The binder covers a mostly helical surface of succinate dehydrogenase assembly factor 2, a mitochondrial protein of animals. Aromatic and aliphatic side chains make up part of this surface, and beside them runs a helix rich in lysine, arginine and glutamate.

Target sequence: MPENGPNPYIERPNEGITEKRARLLYQSRKRGMSENGLILSTFAAKYLSSFDKDQLVLYDKLINIPSNDWDLFYWATGVKETPSEFQNEIMELLKKHVKNEAKETRYRQPDLY

Starting binder, a 90-residue miniprotein: EVRRKYRRIRRMIERGEIRSYDELRDAVFEVFGLSEEDKEYLERMVDAFFRDDRGEIRRTANEPEGRERQQRLTHIFIAFIILLMELNRQ

Here is the predicted structure of the unmutated complex.
Amino acid sequence: MPENGPNPYIERPNEGITEKRARLLYQSRKRGMSENGLILSTFAAKYLSSFDKDQLVLYDKLINIPSNDWDLFYWATGVKETPSEFQNEIMELLKKHVKNEAKETRYRQPDLY
Amino acid sequence: EVRRKYRRIRRMIERGEIRSYDELRDAVFEVFGLSEEDKEYLERMVDAFFRDDRGEIRRTANEPEGRERQQRLTHIFIAFIILLMELNRQ
């Protein structure tokens, strides 16, 4: 799946859930595509505070294993099939997030302001 | 190319020059210089995306057209979805 083999996922020693949540928030704000960091930053802002440890681990893998940030967009928009290793509840939540945010704009009434 | 044009449209959104779906769609059509055929392609992809028709999304994305054109149109589609999210934040 990754172009040059997988990025190894390495559990950080002595990282508690609070530290992991803070790190993932930081990475989400910095890791997105340089032009638009929007998908990850808005997703993290909306959901990361409510994730339990297992959900944080799934998210950690999703944003840190793929070597190409475009892959997340391909999967989230459905242009390419999500690899089996990322077919989980976090990926489904990301897909729903992208669709719902884009859908709000499409159906927003013009001229409300 | 796609990246540069995406940024140009994003700045138009940030400056308040694009305020609706129709205005964004028209800006994408103009800034990317889409042919009528490419406009139809983009609209089919967007409609399938909002209907959650993943089969149609994949079929349309894989229509034979040439690898470079196919990839370009796919990236424009993704850019359009991201720009809709950006506009929603305004």
């Amino acid at each position: 799946m990754p172009e040059n083999g997988p990025n190894p996922y390495i559990e950080r020693p002595n990282e508690g859930i609070t530290e992991k949540r803070a790190r993932l928030l930081y990475q989400s704000r910095k890791r997105g595509m340089s032009e638009n960091g929007l998908i990850l930053s808005t997703f993290a802002a909306k959901y990361l505070s409510s994730f339990d440890k297992d959900q944080l681990v799934l998210y950690d893998k999703l944003i840190n294993i793929p070597s190409n940030d475009w892959d997340l967009f391909y999967w989230a928009t459905g242009v390419k099939e999500t690899p089996s290793e990322f077919q989980n509840e976090i990926m489904e939540l990301l897909k729903k997030h992208v669709k719902n945010e884009a859908k709000e704009t499409r159906y927003r009434q013009p001229d409300l302001y | 190319e796609v990246r540069r044009k995406y940024r140009r449209i994003r700045r138009m959104i940030e400056r308040g020059e694009i305020r609706s779906y129709d205005e964004l769609r028209d800006a994408v059509f103009e800034v990317f210089g889409l042919s009528e055929e490419d406009k139809e392609y983009l609209e089919r992809m967007v409609d399938a995306f909002f209907r959650d028709d993943r089969g149609e999304i994949r079929r349309t994305a894989n229509e034979p057209e040439g690898r470079e054109r196919q990839q370009r149109l796919t990236h424009i589609f993704i850019a359009f979805i991201i720009l809709l999210m950006e506009l929603n934040r305004q």

The binder's fifth helix lies across the target's Ile39, Trp70, Phe73 and Tyr74 and extends to Thr105. Its third helix meets the target between Val98 and Arg106, and its fourth touches the target loop containing Gly78 and Val79. All structures and outcomes here are computed, with binding predicted from a model's assessment of the interface rather than measured. Each mutant alters the binder and is compared with the best design so far.

The first mutant, F49L/F50L, replaces neighboring phenylalanines in helix 3. Phe49 touches the target's Thr77, Val98 and Lys99, and Phe50 its Ala102, Lys103 and Arg106. Predicted affinity rises, and this becomes the best design so far. Leu49 keeps only the Thr77 contact, while Leu50 keeps its predecessor's partners and adds the target's Tyr107. Leucines may fit here more easily than rigid rings while remaining hydrophobic, although the two mutations cannot be credited separately.

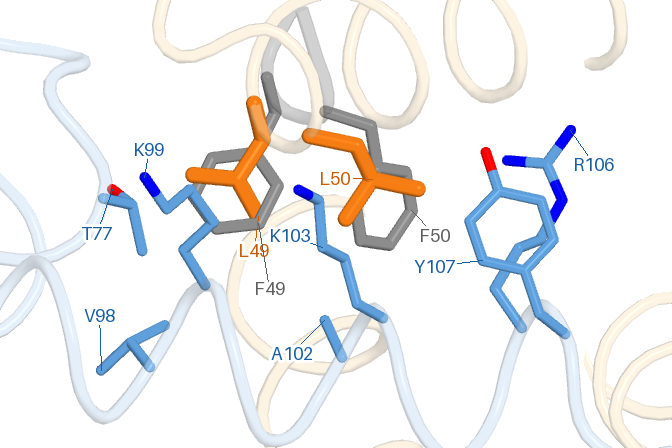
F49L/F50L near the target's Thr77, Ala102, Arg106 and Tyr107, with old side chains in gray, new ones in orange and target residues in blue. Here and below, any dashes link polar atoms that lie close in one sampled model; the description keeps to bonds found in a majority of the models.

R54D reverses a charge in helix 4, where Arg54 now forms a salt bridge with the target's Glu92 and sits near the like charge of its Lys95. Predicted binding is reduced. Asp54 only grazes the target's Gly78 and Lys99. An acid might seem a good partner for the nearby lysines, but aspartate is probably too short to replace the contacts of arginine.

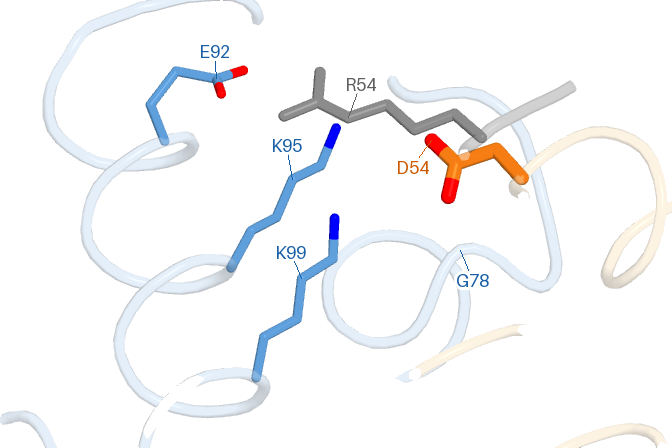
R54D with the target's Gly78, Glu92, Lys95 and Lys99.

In Y21I/L50E, the residues replaced are Tyr21 of helix 2, which rests against the target's Arg106, and Leu50, which lies along its Ala102, Lys103, Arg106 and Tyr107. Predicted affinity falls sharply. Ile21 touches the target's Thr105 and Arg106, and Glu50 gains a salt bridge to Arg106 and a hydrogen bond to Tyr107 but leaves Ala102. The polar bonds may not repay the cost of stripping water from a carboxylate, or the missing ring at position 21 may be responsible.

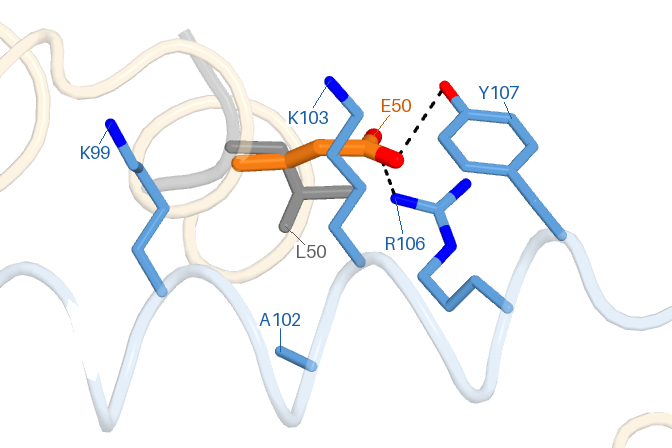
L50E with the target's Ala102, Lys103, Arg106 and Tyr107.

I82Y places an aromatic ring in helix 5, where Ile82 meets the target's Ile39 and Phe73. The result is a drop in predicted affinity. Tyr82 retains those partners, reaches the target's Glu35 and Asn36, and hydrogen-bonds to the Asn36 backbone. The added contacts do not explain the loss, though a bulky ring with a polar tip may fit this hydrophobic patch poorly.

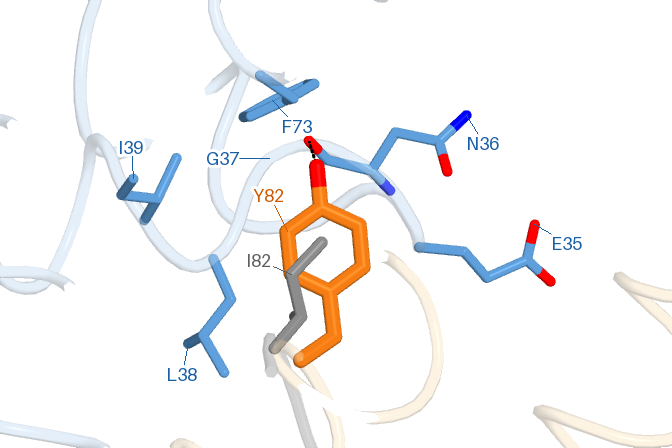
I82Y with the target's Glu35, Asn36, Ile39 and Phe73.

L49A trims the leucine that touches the target's Thr77 to a methyl group. Predicted binding is greatly reduced. Ala49 hardly reaches the target's Thr77 and Lys99, and the binder's Ile57 and Thr74 both lose the target's Val79. Position 49 seems to need enough hydrophobic bulk to keep the surrounding interface seated.

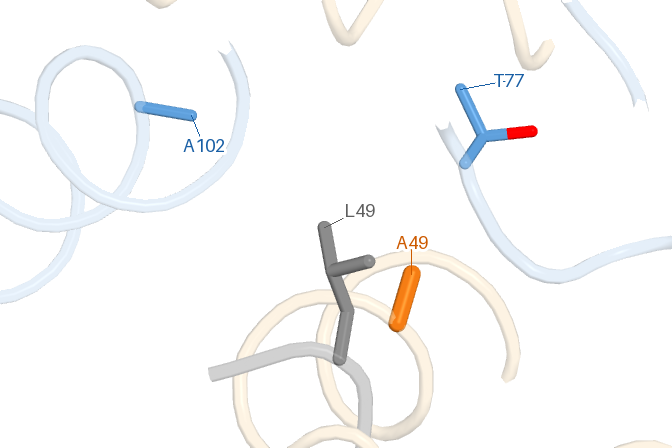
L49A with the target's Thr77 and Ala102.

The mutant Y21H/I57K changes the tyrosine beside the target's Arg106 and the helix 4 isoleucine that covers its Gly78 and Val79. There is a large fall in predicted affinity. His21 still meets Arg106, but Lys57 finds no lasting partner, and the binder's Arg54 loses its salt bridge to the target's Glu92. Uncovering the nonpolar loop is a plausible cause, although the histidine may contribute.

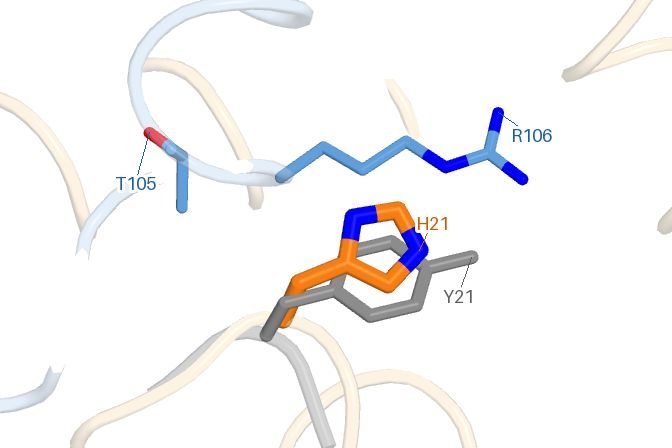
Y21H with the target's Thr105 and Arg106.

R19K exchanges one basic residue for another in a binder loop, where Arg19 has no persistent contact with the target. Predicted binding is essentially unchanged, and the arginine stays. Lys19 merely brushes the target's Asp111, so a swap that preserves charge at this peripheral site probably has little to disturb.

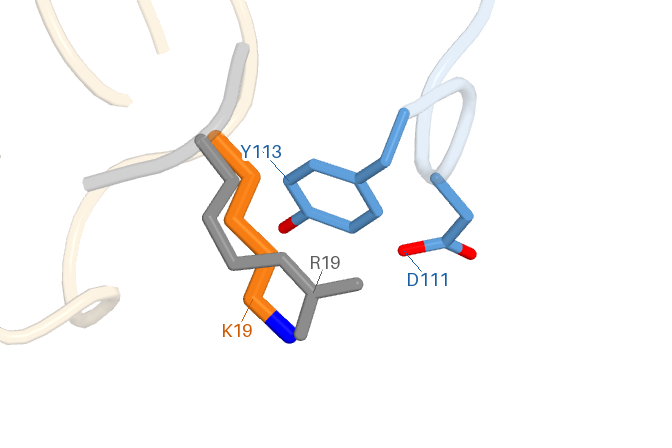
R19K with the target's Asp111 and Tyr113.

I82V removes a single carbon from the isoleucine facing the target's Ile39 and Phe73. Predicted affinity holds about level, and Ile82 is retained. Val82 keeps Ile39 and trades Phe73 for the target's Leu38. Taken with the tyrosine mutant, this suggests that the site accepts a compact aliphatic side chain more readily than a large ring.

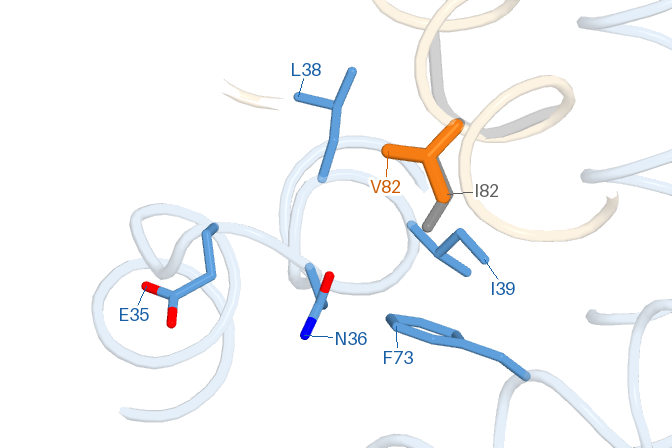
I82V with the target's Leu38, Ile39 and Phe73.

D52S/L84Y alters Asp52, a loop residue touching the target's Lys99, and Leu84 of helix 5, which lies against the target's Ala102 and Thr105 and makes a backbone hydrogen bond with the latter. Predicted affinity falls steeply. The model cannot place this mutant reliably, so its contacts are unknown. Tyrosine may be too large for the space beside Ala102, but losing the acid near Lys99 could also matter.

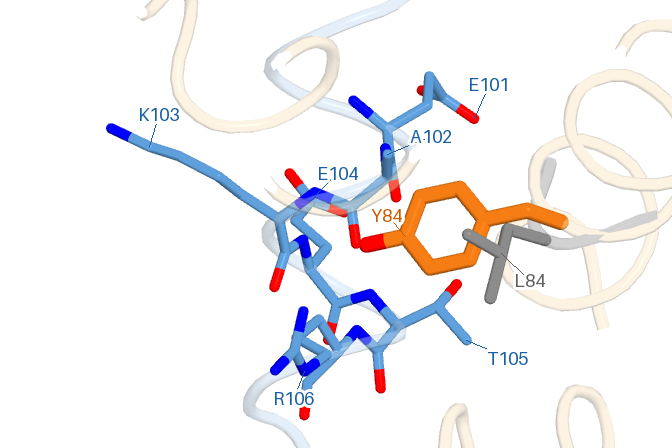
L84Y, laid onto the earlier design's pose, with the target's Glu101, Ala102, Thr105 and Arg106.

E43R/L50M pairs a charge reversal at Glu43, which has no regular partner on the target, with replacement of the leucine spanning the target's Ala102, Lys103, Arg106 and Tyr107. Predicted binding is reduced. Arg43 likewise stays clear of the target, and Met50 loses Tyr107 while keeping the rest. Flexible methionine may fill the site less well than branched leucine, though an effect of the new charge cannot be excluded.

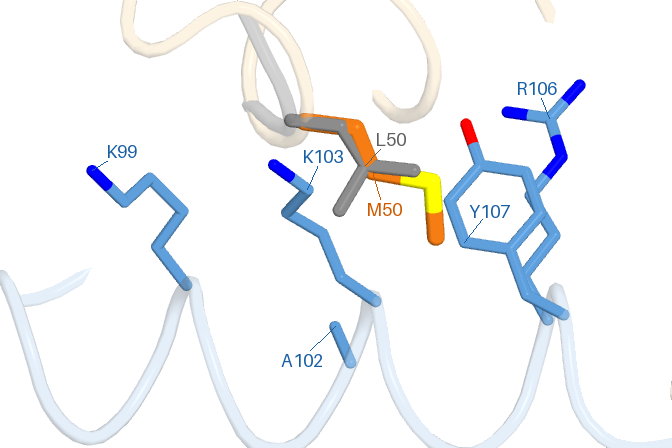
L50M with the target's Ala102, Lys103, Arg106 and Tyr107.

L49E/I57R puts charges in place of Leu49, which touches the target's Thr77, and Ile57, which touches its Gly78 and Val79. Predicted affinity drops a long way. Glu49 makes only glancing contact with the target's Thr77 and Lys99, as does Arg57 with Thr77 and Gly78. This uncharged stretch offers neither residue a counter-charge, which probably makes both poor substitutes for hydrophobic side chains, although their shares of the loss are unknown.

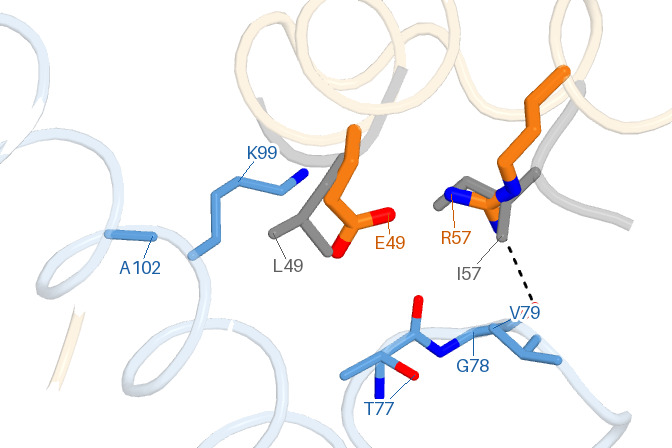
L49E/I57R with the target's Thr77, Gly78, Val79 and Lys99.

R54Y/I57V replaces the arginine paired with the target's Glu92 and shortens the isoleucine over its Gly78 and Val79. No clear change in predicted binding follows, and neither mutation is kept. Val57 preserves both loop contacts, while Tyr54 gives up the salt bridge and lies against the target's Thr77, Gly78 and Lys95. The salt bridge thus appears dispensable when a large side chain supplies other contacts, as aspartate scarcely does.

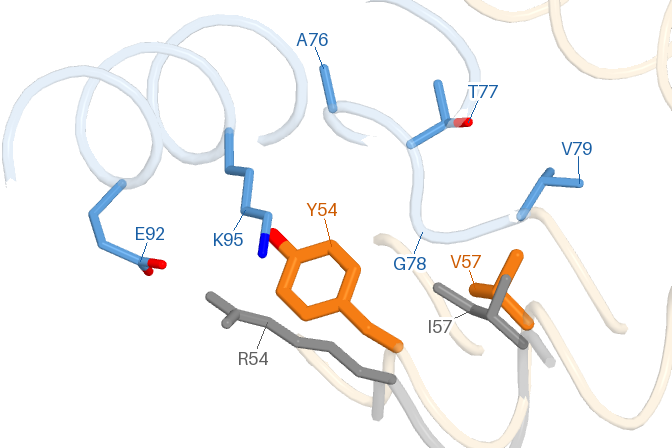
R54Y/I57V with the target's Thr77, Gly78, Val79, Glu92 and Lys95.

In R3H/I57K, the mutations fall on Arg3 of helix 1, which touches the target's Glu35, and again on the isoleucine covering its Gly78 and Val79. Predicted affinity falls. His3 stays against Glu35 and hydrogen-bonds to it, whereas Lys57 once more fails to engage the target. Both mutants carrying this lysine lose ground, which points to position 57 without isolating it.

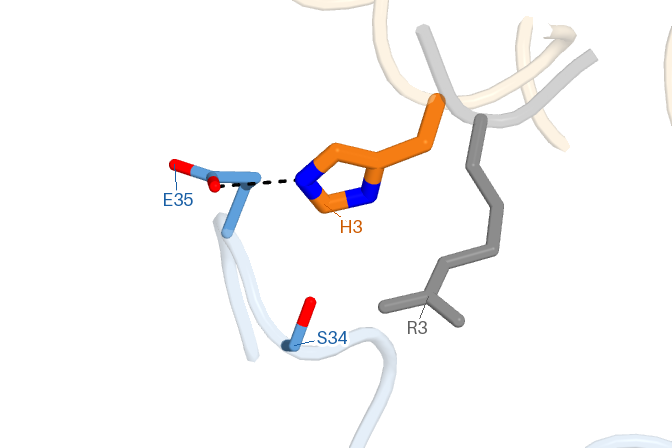
R3H with the target's Ser34 and Glu35.

R89N shortens a residue near the end of helix 5, where Arg89 lies against the target's Leu38 and Thr42. Predicted binding is improved, and R89N joins F49L/F50L in the best design so far. Asn89 keeps Leu38, releases Thr42 and forms a hydrogen bond with the target's Glu101. A short, neutral amide probably suits this spot because it can make that bond without holding a long, charged chain against a nonpolar neighbor.

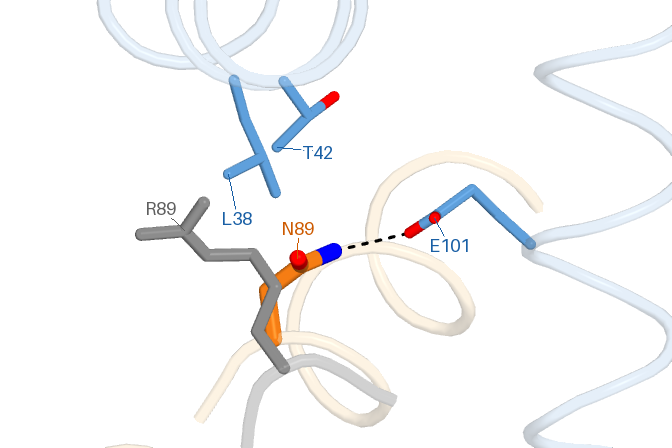
R89N with the target's Leu38, Thr42 and Glu101.

Y21V removes the ring of Tyr21, which in the updated design touches the target's Thr105 and Arg106. A large loss of predicted affinity results. Val21 contacts the target's Gln109 and Leu112 instead, while the binder's Ile81, Leu84 and Leu87 lose the target's Thr77, Ala102 and Thr105, respectively. The tyrosine seems to help seat helix 5 as well as making its own contacts. Its removal may also contribute to the losses in the isoleucine and histidine double mutants.

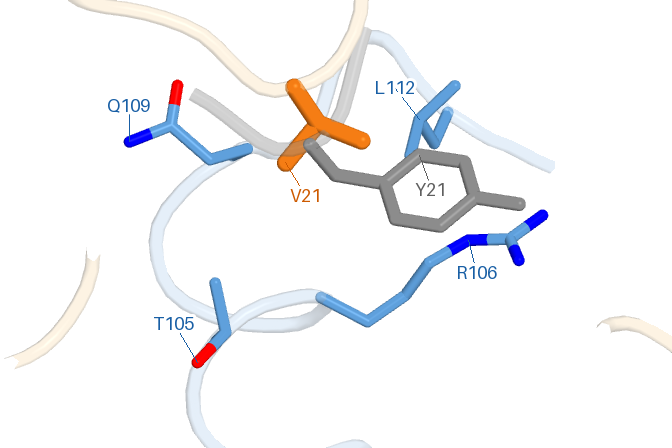
Y21V with the target's Thr105, Arg106, Gln109 and Leu112.

I81D/E86F changes two residues of helix 5, Ile81 against the target's Thr77 and Glu86 against its Leu38. Predicted binding is severely reduced. No dependable arrangement of the complex emerges, so new contacts cannot be described. Aspartate favors helices weakly and is costly to bury, which makes it a likely culprit, but the phenylalanine is not tested alone.

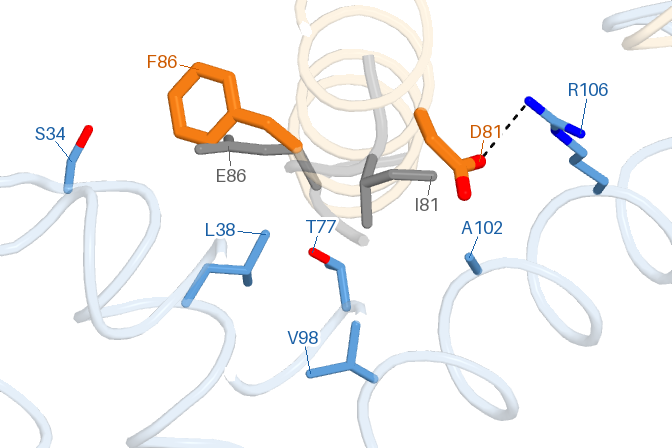
I81D/E86F, with the target's Leu38, Thr77, Val98 and Ala102.

Y6T replaces the helix 1 tyrosine that leans on the target's Glu35. Predicted affinity stays about the same, and Tyr6 is retained. Thr6 makes no sustained contact with the target, so the original contact apparently contributes little. Two tyrosines that both touch the target, here at binder positions 6 and 21, can differ greatly in importance.

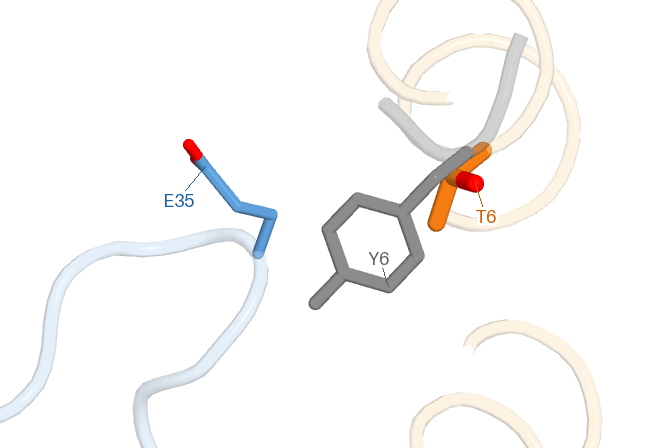
Y6T with the target's Glu35.

I57A cuts back the isoleucine covering the target's Gly78 and Val79. Predicted affinity falls substantially. Ala57 no longer holds any contact with the target, the binder's Arg54 draws away from the target's Lys95, and the binder's Phe77 loses the target's Thr77. Because this mutation stands alone and adds no charge, it suggests that the hydrophobic contact itself matters, in keeping with the tolerated valine and the losses in mutants carrying lysine or arginine.

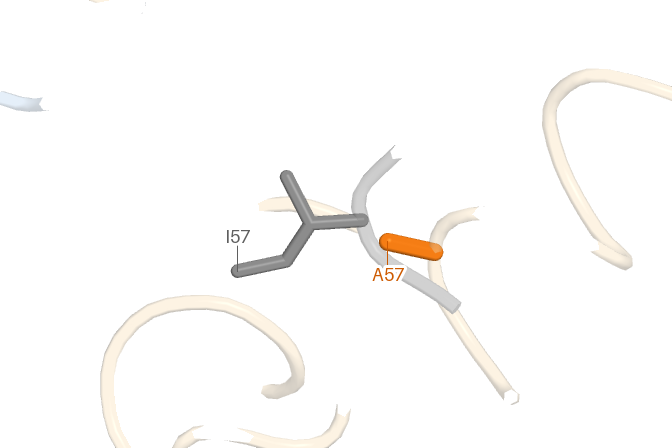
I57A, with the old binder laid onto the new pose and no target residue close enough to be drawn.

The best design overall is F49L/F50L/R89N. Its predicted binding is greatly improved over the starting design, and its interface is modelled with confidence.

Final binder: EVRRKYRRIRRMIERGEIRSYDELRDAVFEVFGLSEEDKEYLERMVDALLRDDRGEIRRTANEPEGRERQQRLTHIFIAFIILLMELNNQ

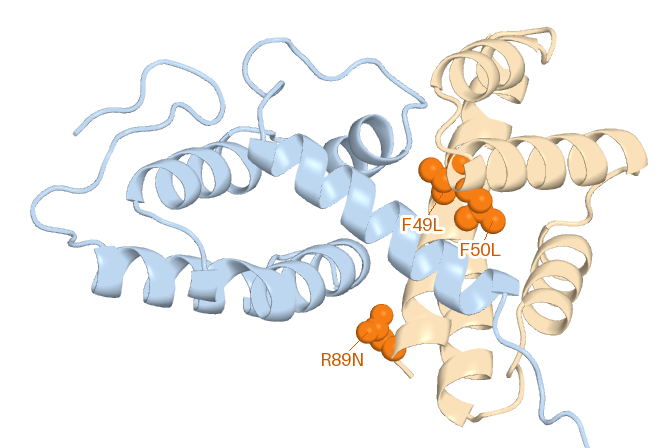
The final complex, with the target in pale blue, the binder in pale orange and the side chains changed by F49L/F50L/R89N as orange spheres.

The predictions favor a binder that covers the target's Thr77, Gly78 and Val79 with medium-sized aliphatic side chains: leucine at binder position 49 and isoleucine, or perhaps valine, at 57. Along the target's helix from Ala102 to Tyr107, they favor leucine at 50 and the aromatic ring of tyrosine at 21. Position 82 suits isoleucine or valine, position 54 a side chain with reach, and position 89 an asparagine that can bond to the target's Glu101. The binder's Ile81 and Leu84 are best preserved, although the evidence comes from double mutants. Its Phe77, Ile78, Met85 and Asn88 make much of the remaining modelled interface but are untested, while positions 6 and 19 tolerate the changes tried.

The changes to avoid are alanine at 49 or 57, valine at 21, aspartate at 54, tyrosine at 82 and, less certainly, charged residues at 49, 50, 57 or 81. On this surface the predictions favor well-fitted hydrophobic contacts, and an added salt bridge or hydrogen bond does not by itself ensure higher predicted affinity.